User: The target is barrier-to-autointegration factor, with this sequence: MTTSQKHRDFVAEPMGEKPVGSLAGIGEVLGKKLEDKGFDKAYVVLGQFLVLKKDEDLFREWLKDTCGANAKQSRDCFGCLREWCDAFL

The starting minibinder is: SMEKQVEETMEEVKKMARKRAPALKKMGVTVDEAFELFVEAFQIMLFSKLMGLPMSKEEREELEKKVKKAIEENEEENKEILKEAMEKAPN

Predicted complex (target, then binder):
């Protein structure tokens, strides 16, 4: 129920070419790890979310395996993307 | 340019297709279903990049035509990418 300011800022407008670190749950450390693997923009992570059929378990597992997200971080990122999609798609 | 954005997004989708096949195979997704997912992802990723930009009606219609053309021109390659990657993925 409680969302961060970062979450609210992200879902308030089109994502455009915002960096991956704009996503809720993705700070500087995780963002750098994602960037090193080719996920430098939020919309590229959105692509992963979509091709995993918006499945929470698969997306959060992918995020953990890819950048080491913990449970809170992966939940926040998933929720951020899901809400963005609900608002703009 | 719109052509550059379409090309960049299609290349990103091809990279994803190569990398996500194991997860899709584990989900029981067929090659044809995976292809439909990637077409949708391509369209949504491109829309997400561009939706905040002002566009005339003519520009939106031109973009739609370029998107359709890109999907059609890359269909065989994208299906082959998915087929190959899913065949190699562990069960």
């Amino acid at each position: 129920m409680t969302t961060s300011q970062k979450h609210r800022d992200f879902v308030a407008e089109p994502m455009g070419e915002k960096p991956v670190g704009s996503l809720a749950g993705i700070g500087e450390v995780l963002g750098k790890k994602l960037e090193d693997k080719g996920f430098d923009k939020a919309y590229v992570v959105l692509g992963q979310f979509l091709v995993l059929k918006k499945d929470e378990d698969l997306f959060r597992e992918w995020l953990k395996d890819t950048c080491g997200a913990n449970a809170k971080q992966s939940r926040d990122c998933f929720g951020c993307l899901r809400e963005w999609c609900d608002a703009f798609l | 340019s719109m052509e550059k954005q379409v090309e960049e997004t299609m290349e990103e989708v091809k990279k994803m297709a190569r990398k996500r096949a194991p997860a899709l195979k584990k989900m029981g997704v067929t090659v044809d279903e995976a292809f439909e997912l990637f077409v949708e992802a391509f369209q949504i990723m491109l829309f997400s990049k561009l939706m905040g930009l002002p566009m005339s009606k003519e520009e939106r219609e031109e973009l739609e035509k370029k998107v359709k053309k890109a999907i059609e021109e890359n269909e065989e390659e994208n299906k082959e990418i998915l087929k190959e990657a899913m065949e190699k993925a562990p069960n």

All the structures and effects on binding here come from computation, not from experiment.

Binder K49, in helix 2, rests against target Y43. What does K49M do?

Reply: It is predicted to be severely damaging. The variant has no reliable placement on the target, so its contacts cannot be read. Methionine keeps much of lysine's length without the charged tip, but this does not establish that the charge is what matters.

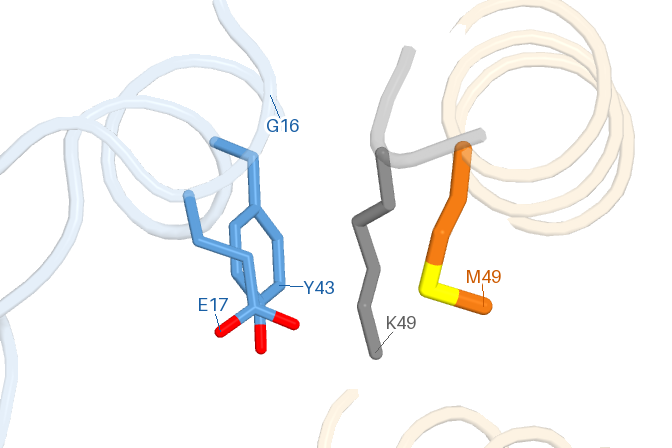
K49M laid onto the earlier pose near target G16, E17 and Y43, with the old side chain gray, the new one orange and target residues blue. Here and below, any dashes link polar atoms that lie close in one sampled model; the discussion ignores those that don't recur across predictions.

User: In binder helix 1, R20 hydrogen-bonds to target Q48 and lies against Q48 and V51. How does R20K fare?

Reply: The prediction is that it is damaging. The lysine touches target W62 instead, and giving up both of arginine's partners probably costs more than that contact returns.

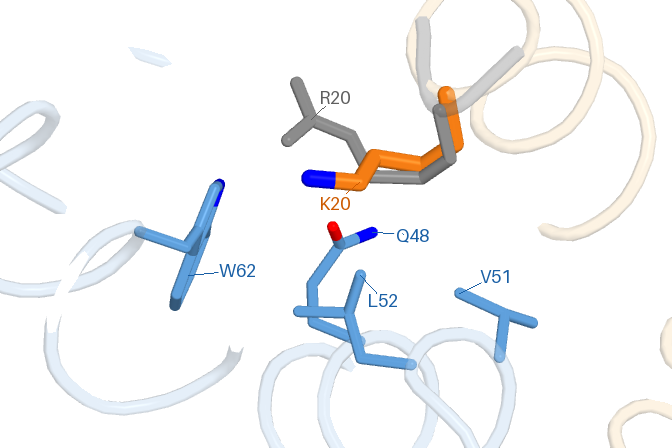
R20K with target Q48, V51, L52 and W62.

User: Binder S48, in helix 2, sits against target M15 and W84, and its backbone hydrogen-bonds to that of target G16. What about S48A?

Reply: This substitution is predicted to be strongly advantageous, and the variant becomes the template, the best design so far on which further substitutions are made. Alanine keeps the same contacts, including the backbone bond. A likely explanation is that a methyl group suits these nonpolar neighbours better than a hydroxyl, which is costly to bury.

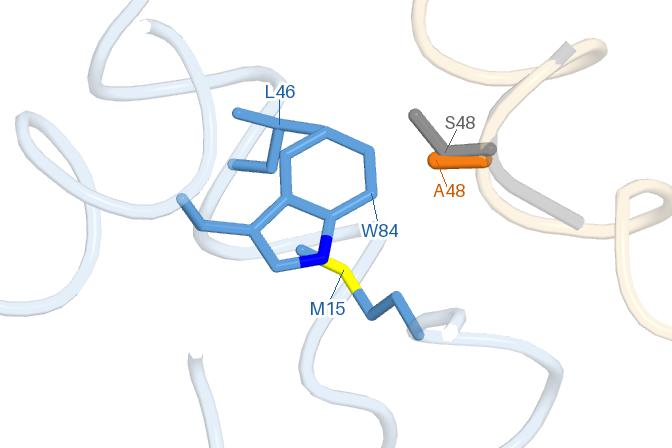
S48A with target M15, L46 and W84.

User: In the same helix, binder L37 contacts target K53, while binder G52 just grazes target P14. What happens with L37E/G52R?

Reply: The pair is predicted to be very damaging, and no dependable complex emerges. Either losing leucine's nonpolar surface or putting a bulky charge in place of glycine could be responsible.

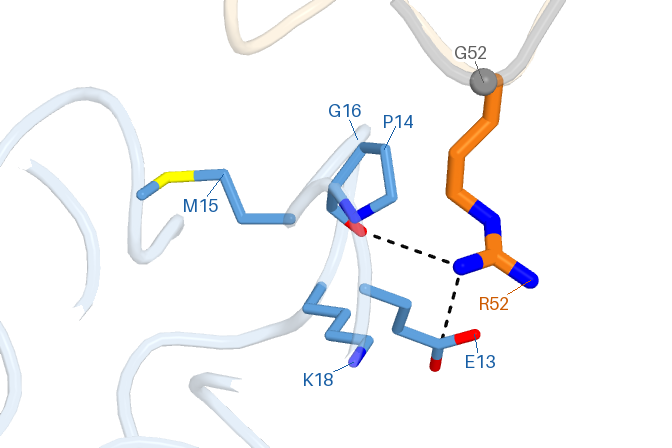
G52R with target E13, P14, M15, G16 and K18.

User: Binder M51, also in helix 2, nestles among target P14, W84 and F88. How does M51W compare?

Reply: It is predicted to be highly damaging. Tryptophan retains only target P14, and binder K49 loses a contact with target E17. The rigid ring probably cannot fit against the two aromatics as a flexible methionine does.

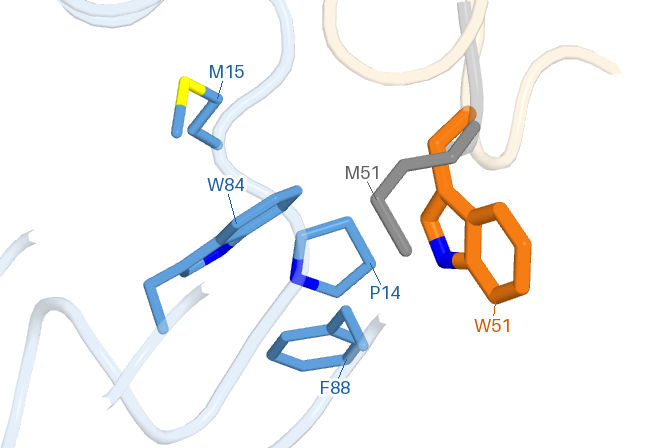
M51W with target P14, M15, W84 and F88.

User: In the current template, binder R20 touches only target V51. What does R20L do?

Reply: R20L is predicted to be advantageous and joins S48A in the template. Leucine lies against target Q48 and V51. Elsewhere, binder E12 gains packing and a hydrogen bond with target Y43, and binder K19 bonds to the backbone of target K37. A compact nonpolar side chain seems to seat helix 1 better than arginine or lysine.

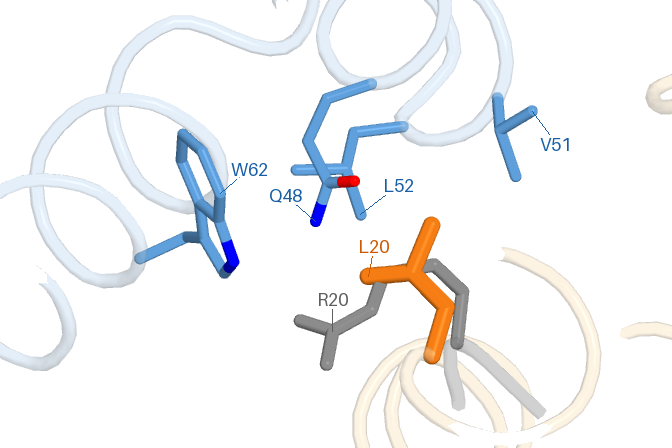
R20L with target Q48, V51, L52 and W62.

User: Along binder helix 2, L37 meets target K53, and M45 covers target Y43 and G47. What about L37A/M45F?

Reply: Together they are predicted to be severely damaging, leaving no trustworthy binding geometry. Alanine may remove useful packing, or phenylalanine may crowd the target helix at G47, but the two effects cannot be separated.

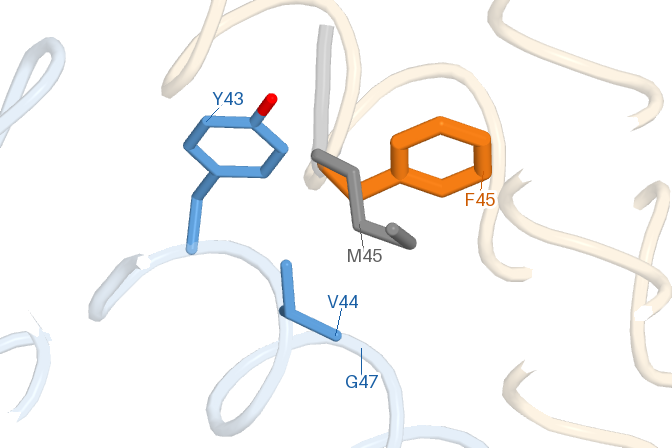
M45F with target Y43, V44 and G47.

User: Binder F38, in helix 2, leans on target V51. How does F38I fare?

Reply: It is predicted to be tolerated, with no real change, so the template keeps F38. Isoleucine only brushes target V51. Binder M16 shifts from target G47 to V44, binder K19 gains contact with target G38, and binder E12 loses target Y43. These gains and losses may roughly cancel.

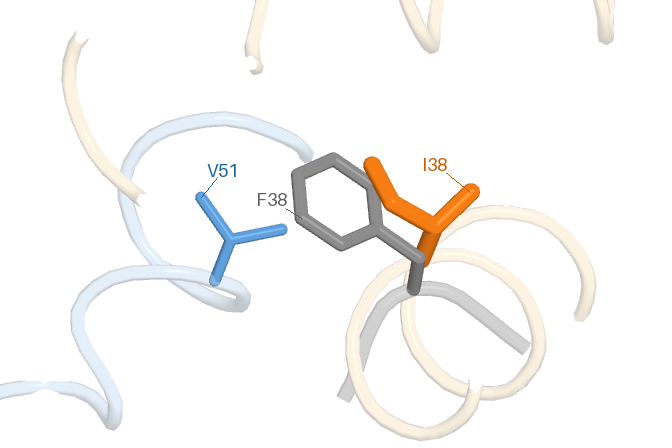
F38I with target V51.

User: Further along that helix, binder F47 touches target L89. What is the effect of F47K?

Reply: The prediction is neutral: it is tolerated but not carried forward. Lysine still reaches target L89, presumably through its hydrocarbon stem, so a ring seems unnecessary. Binder E12 also comes near the similarly charged target D40, without an evident net cost.

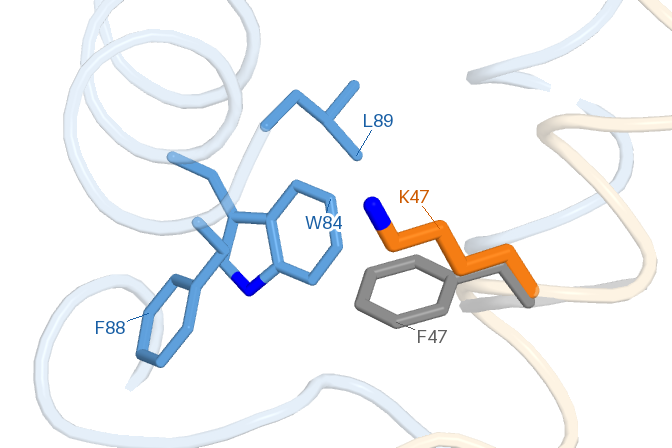
F47K with target W84, F88 and L89.

User: Binder L20 contacts target Q48 and V51. Binder K49 now lies against target E17 and Y43 and hydrogen-bonds to the tyrosine. What does L20Y/K49M do?

Reply: This variant is predicted to be very damaging, and its position on the target is uncertain. K49M alone has the same effect in the starting design, so little can be concluded about tyrosine at binder position 20.

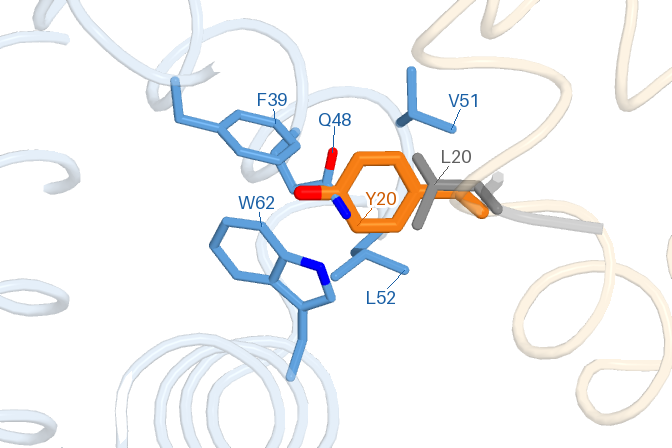
L20Y laid onto the earlier pose, with target F39, Q48, V51, L52 and W62.

User: What about M45I, where the binder's methionine lies across target Y43 and G47?

Reply: It is predicted to be strongly damaging. Isoleucine keeps both partners, but binder A48 loses target M15, and binder K49 loses its contact with target E17 and its bond to Y43. Glycine leaves the target's backbone exposed for a close approach, and a side chain branched near its base may push this part of helix 2 away.

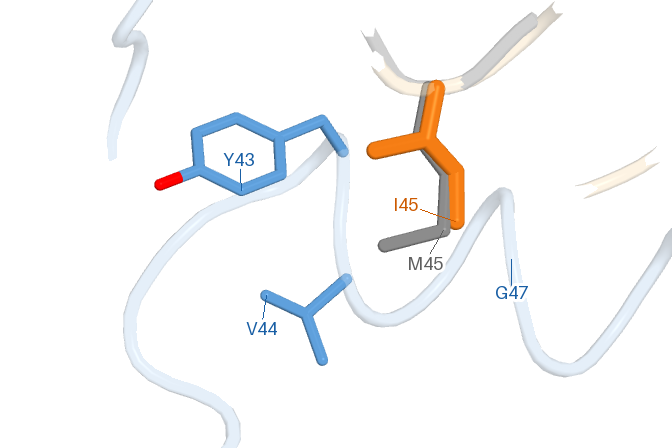
M45I with target Y43, V44 and G47.

User: And K49D, replacing the binder lysine that lies beside target E17 and bonds to Y43?

Reply: A heavily damaging effect is predicted. Aspartate still touches target Y43 but puts a negative charge near target E17, making repulsion a likely cause. Helix 1 contacts also rearrange, with binder L20 gaining target G47 and binder K19 losing its bond to target K37.

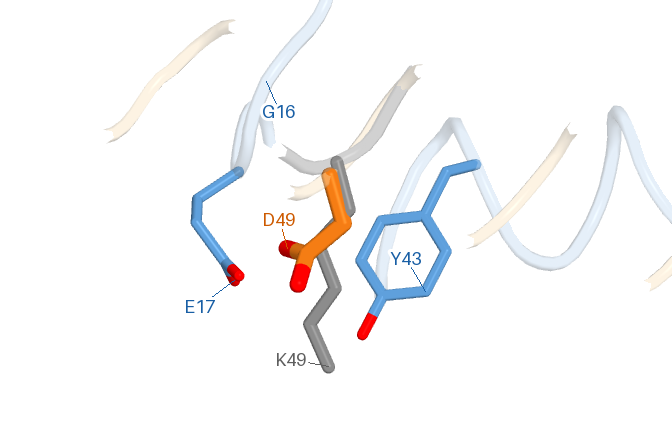
K49D with target G16, E17 and Y43.

User: Binder E12, in helix 1, touches and hydrogen-bonds to target Y43. Binder A41, in helix 2, skims target G47, L50 and V51. How does E12R/A41M fare?

Reply: The combination is predicted to be severely damaging. Arginine keeps the Y43 interactions, reaches target V44 and forms a salt bridge with target D40, while methionine presses on target G47 and V51. These contacts look favorable and do not explain the result. Binder K49 loses its bond to target Y43 and binder M16 trades target V51 for V44, perhaps through crowding at position 41, but neither substitution is isolated.

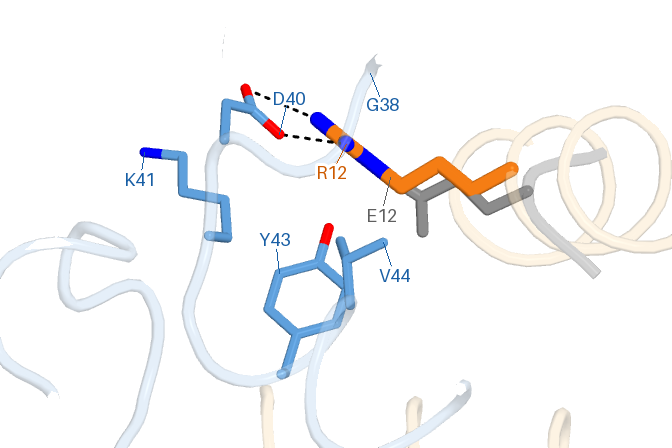
E12R with target D40, Y43 and V44.

User: Binder K19, in helix 1, hydrogen-bonds to the backbone of target K37. Binder V29, in a loop, has no consistent target contact. What about K19L/V29Y?

Reply: This pair is predicted to be advantageous, and both enter the template. Leucine settles against target G38 and F39, while tyrosine only grazes target K53. Binder M16, L20 and A23 gain target V44, G47 and L52, respectively, although M16 loses target G47 and V51, and binder F38 loses V51 too. Better nonpolar packing along helix 1 is plausible, but the credit belongs to the pair.

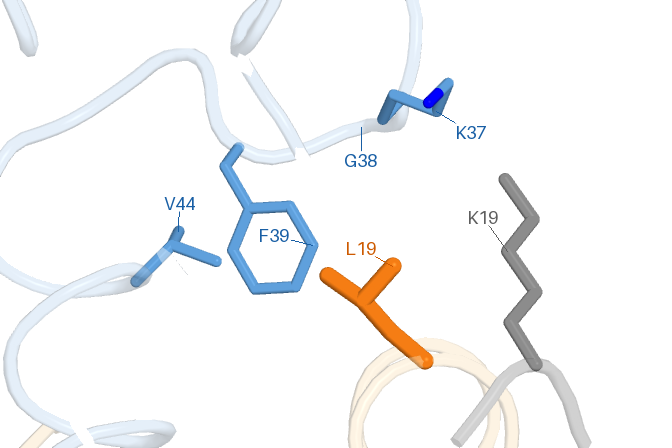
K19L, with the old binder laid onto the new pose, near target K37, G38, F39 and V44.

User: Binder F47 still rests on target L89. What does F47H do?

Reply: It is predicted to be tolerated, about level with the template, which stays as it is. Histidine makes only glancing contact with target L89, suggesting that this interaction contributes little.

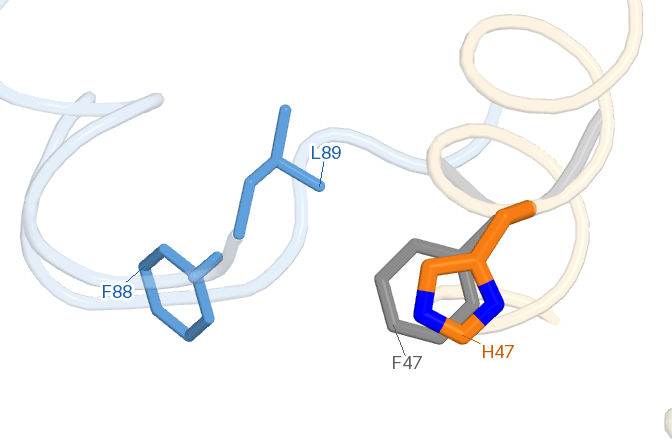
F47H with target F88 and L89.

User: Binder L19 sits on target G38 and F39, and binder A41 now contacts target L50. How does L19Y/A41L compare?

Reply: It is predicted to be highly damaging. Tyrosine contacts target K37 instead, and the new leucine meets target G47 and L50. Binder K49 gains a salt bridge with target E17, but binder E12, A23 and K26 lose, respectively, a hydrogen bond to target Y43, packing with L52 and a salt bridge with E61. Added bulk may displace helix 1. Both variants that enlarge A41 fare badly, though each carries another substitution.

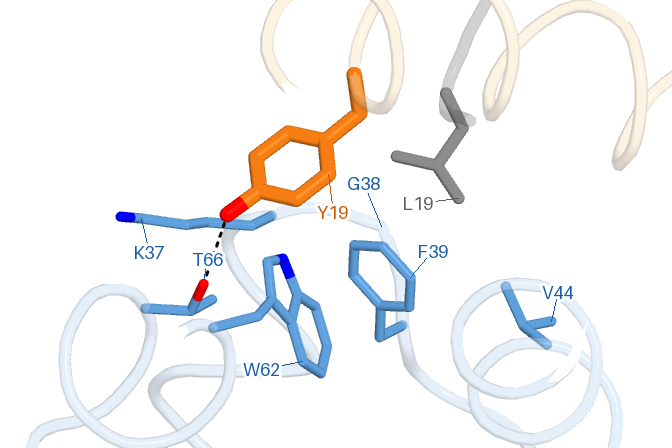
L19Y with target K37, G38, F39 and V44.

User: What about L19K/F47L, at the binder positions touching target G38 and F39, and target L89, respectively?

Reply: These are predicted to be tolerated, making little difference, and are not adopted. Lysine touches target G38 and bonds to its backbone, leucine scarcely reaches target L89, and binder K26 loses its bridge to target E61. Position 19 apparently accepts either residue, which cautions against crediting the earlier gain to K19L alone.

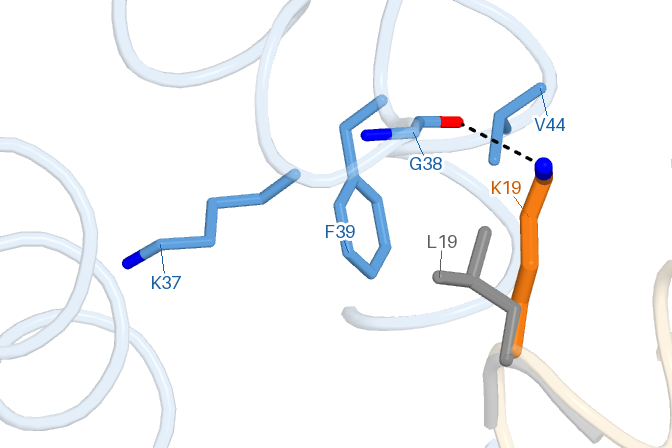
L19K with target K37, G38, F39 and V44.

User: Binder E64, in helix 3, makes no lasting contact with the target. What does E64R do?

Reply: The charge reversal is predicted to be tolerated, with essentially no effect, and the template keeps E64. Arginine also stays off the interface, which probably explains this. The bridge from binder K26 to target E61 again disappears, so it seems dispensable.

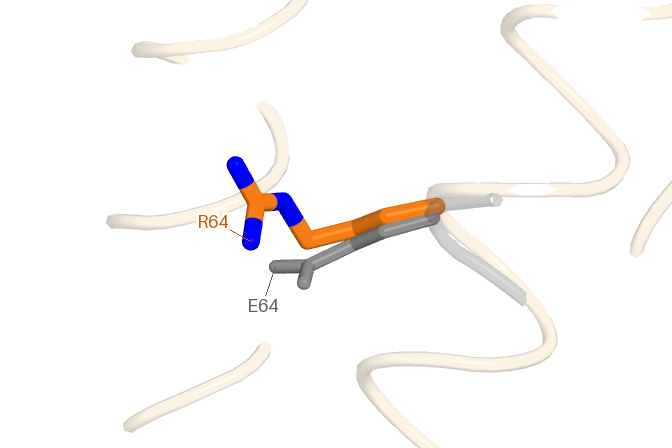
E64R, with no target residue near enough to draw.

User: In this template, binder K49 lies against target E17 and Y43. How does K49I fare?

Reply: It is predicted to be tolerated, with no clear gain, so K49 stays. Isoleucine keeps both contacts, although binder E12 loses its packing against target Y43. A positive charge therefore seems inessential here. The contacts do not explain why methionine fares so much worse, though the methionine variants are built on earlier templates.

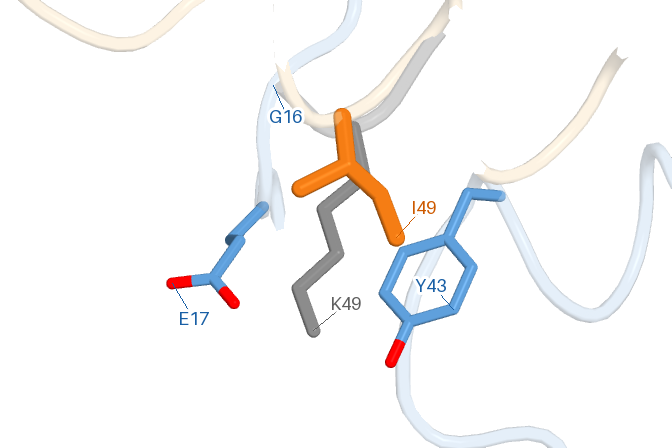
K49I with target G16, E17 and Y43.

User: Which design ranks best overall?

Reply: The one carrying K19L/R20L/V29Y/S48A. Its predicted binding is far better than that of the start, and its interface is modelled with confidence. Its sequence is: SMEKQVEETMEEVKKMARLLAPALKKMGYTVDEAFELFVEAFQIMLFAKLMGLPMSKEEREELEKKVKKAIEENEEENKEILKEAMEKAPN

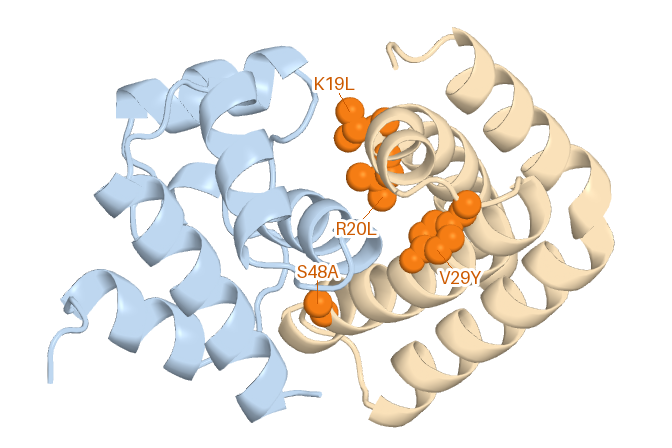
The whole final complex, with the target pale blue, the binder pale orange and the side chains of K19L/R20L/V29Y/S48A as orange spheres.

User: What does this target want from a binder?

Reply: The predictions favor two helices presenting a closely fitted, mostly nonpolar face. On binder helix 2, they favor alanine at 48 against target M15 and W84, with a backbone bond to target G16. They also favor flexible methionines at 45, over target Y43 and G47, and at 51, among target P14, W84 and F88. Binder position 49 takes lysine or isoleucine against target E17 and Y43. Keeping binder L37 and a small residue at 41 looks prudent, though that evidence comes from paired substitutions.

On binder helix 1, leucine is favored at 20, against target F39, G47, Q48 and V51, and leucine at 19 is favored together with the loop tyrosine at 29. Binder positions 38, 47 and 64 accept the alternatives tried.

The predictions argue against lysine at binder position 20, isoleucine at 45, aspartate or methionine at 49 and tryptophan at 51, and they suggest caution about extra bulk wherever the binder approaches target G47.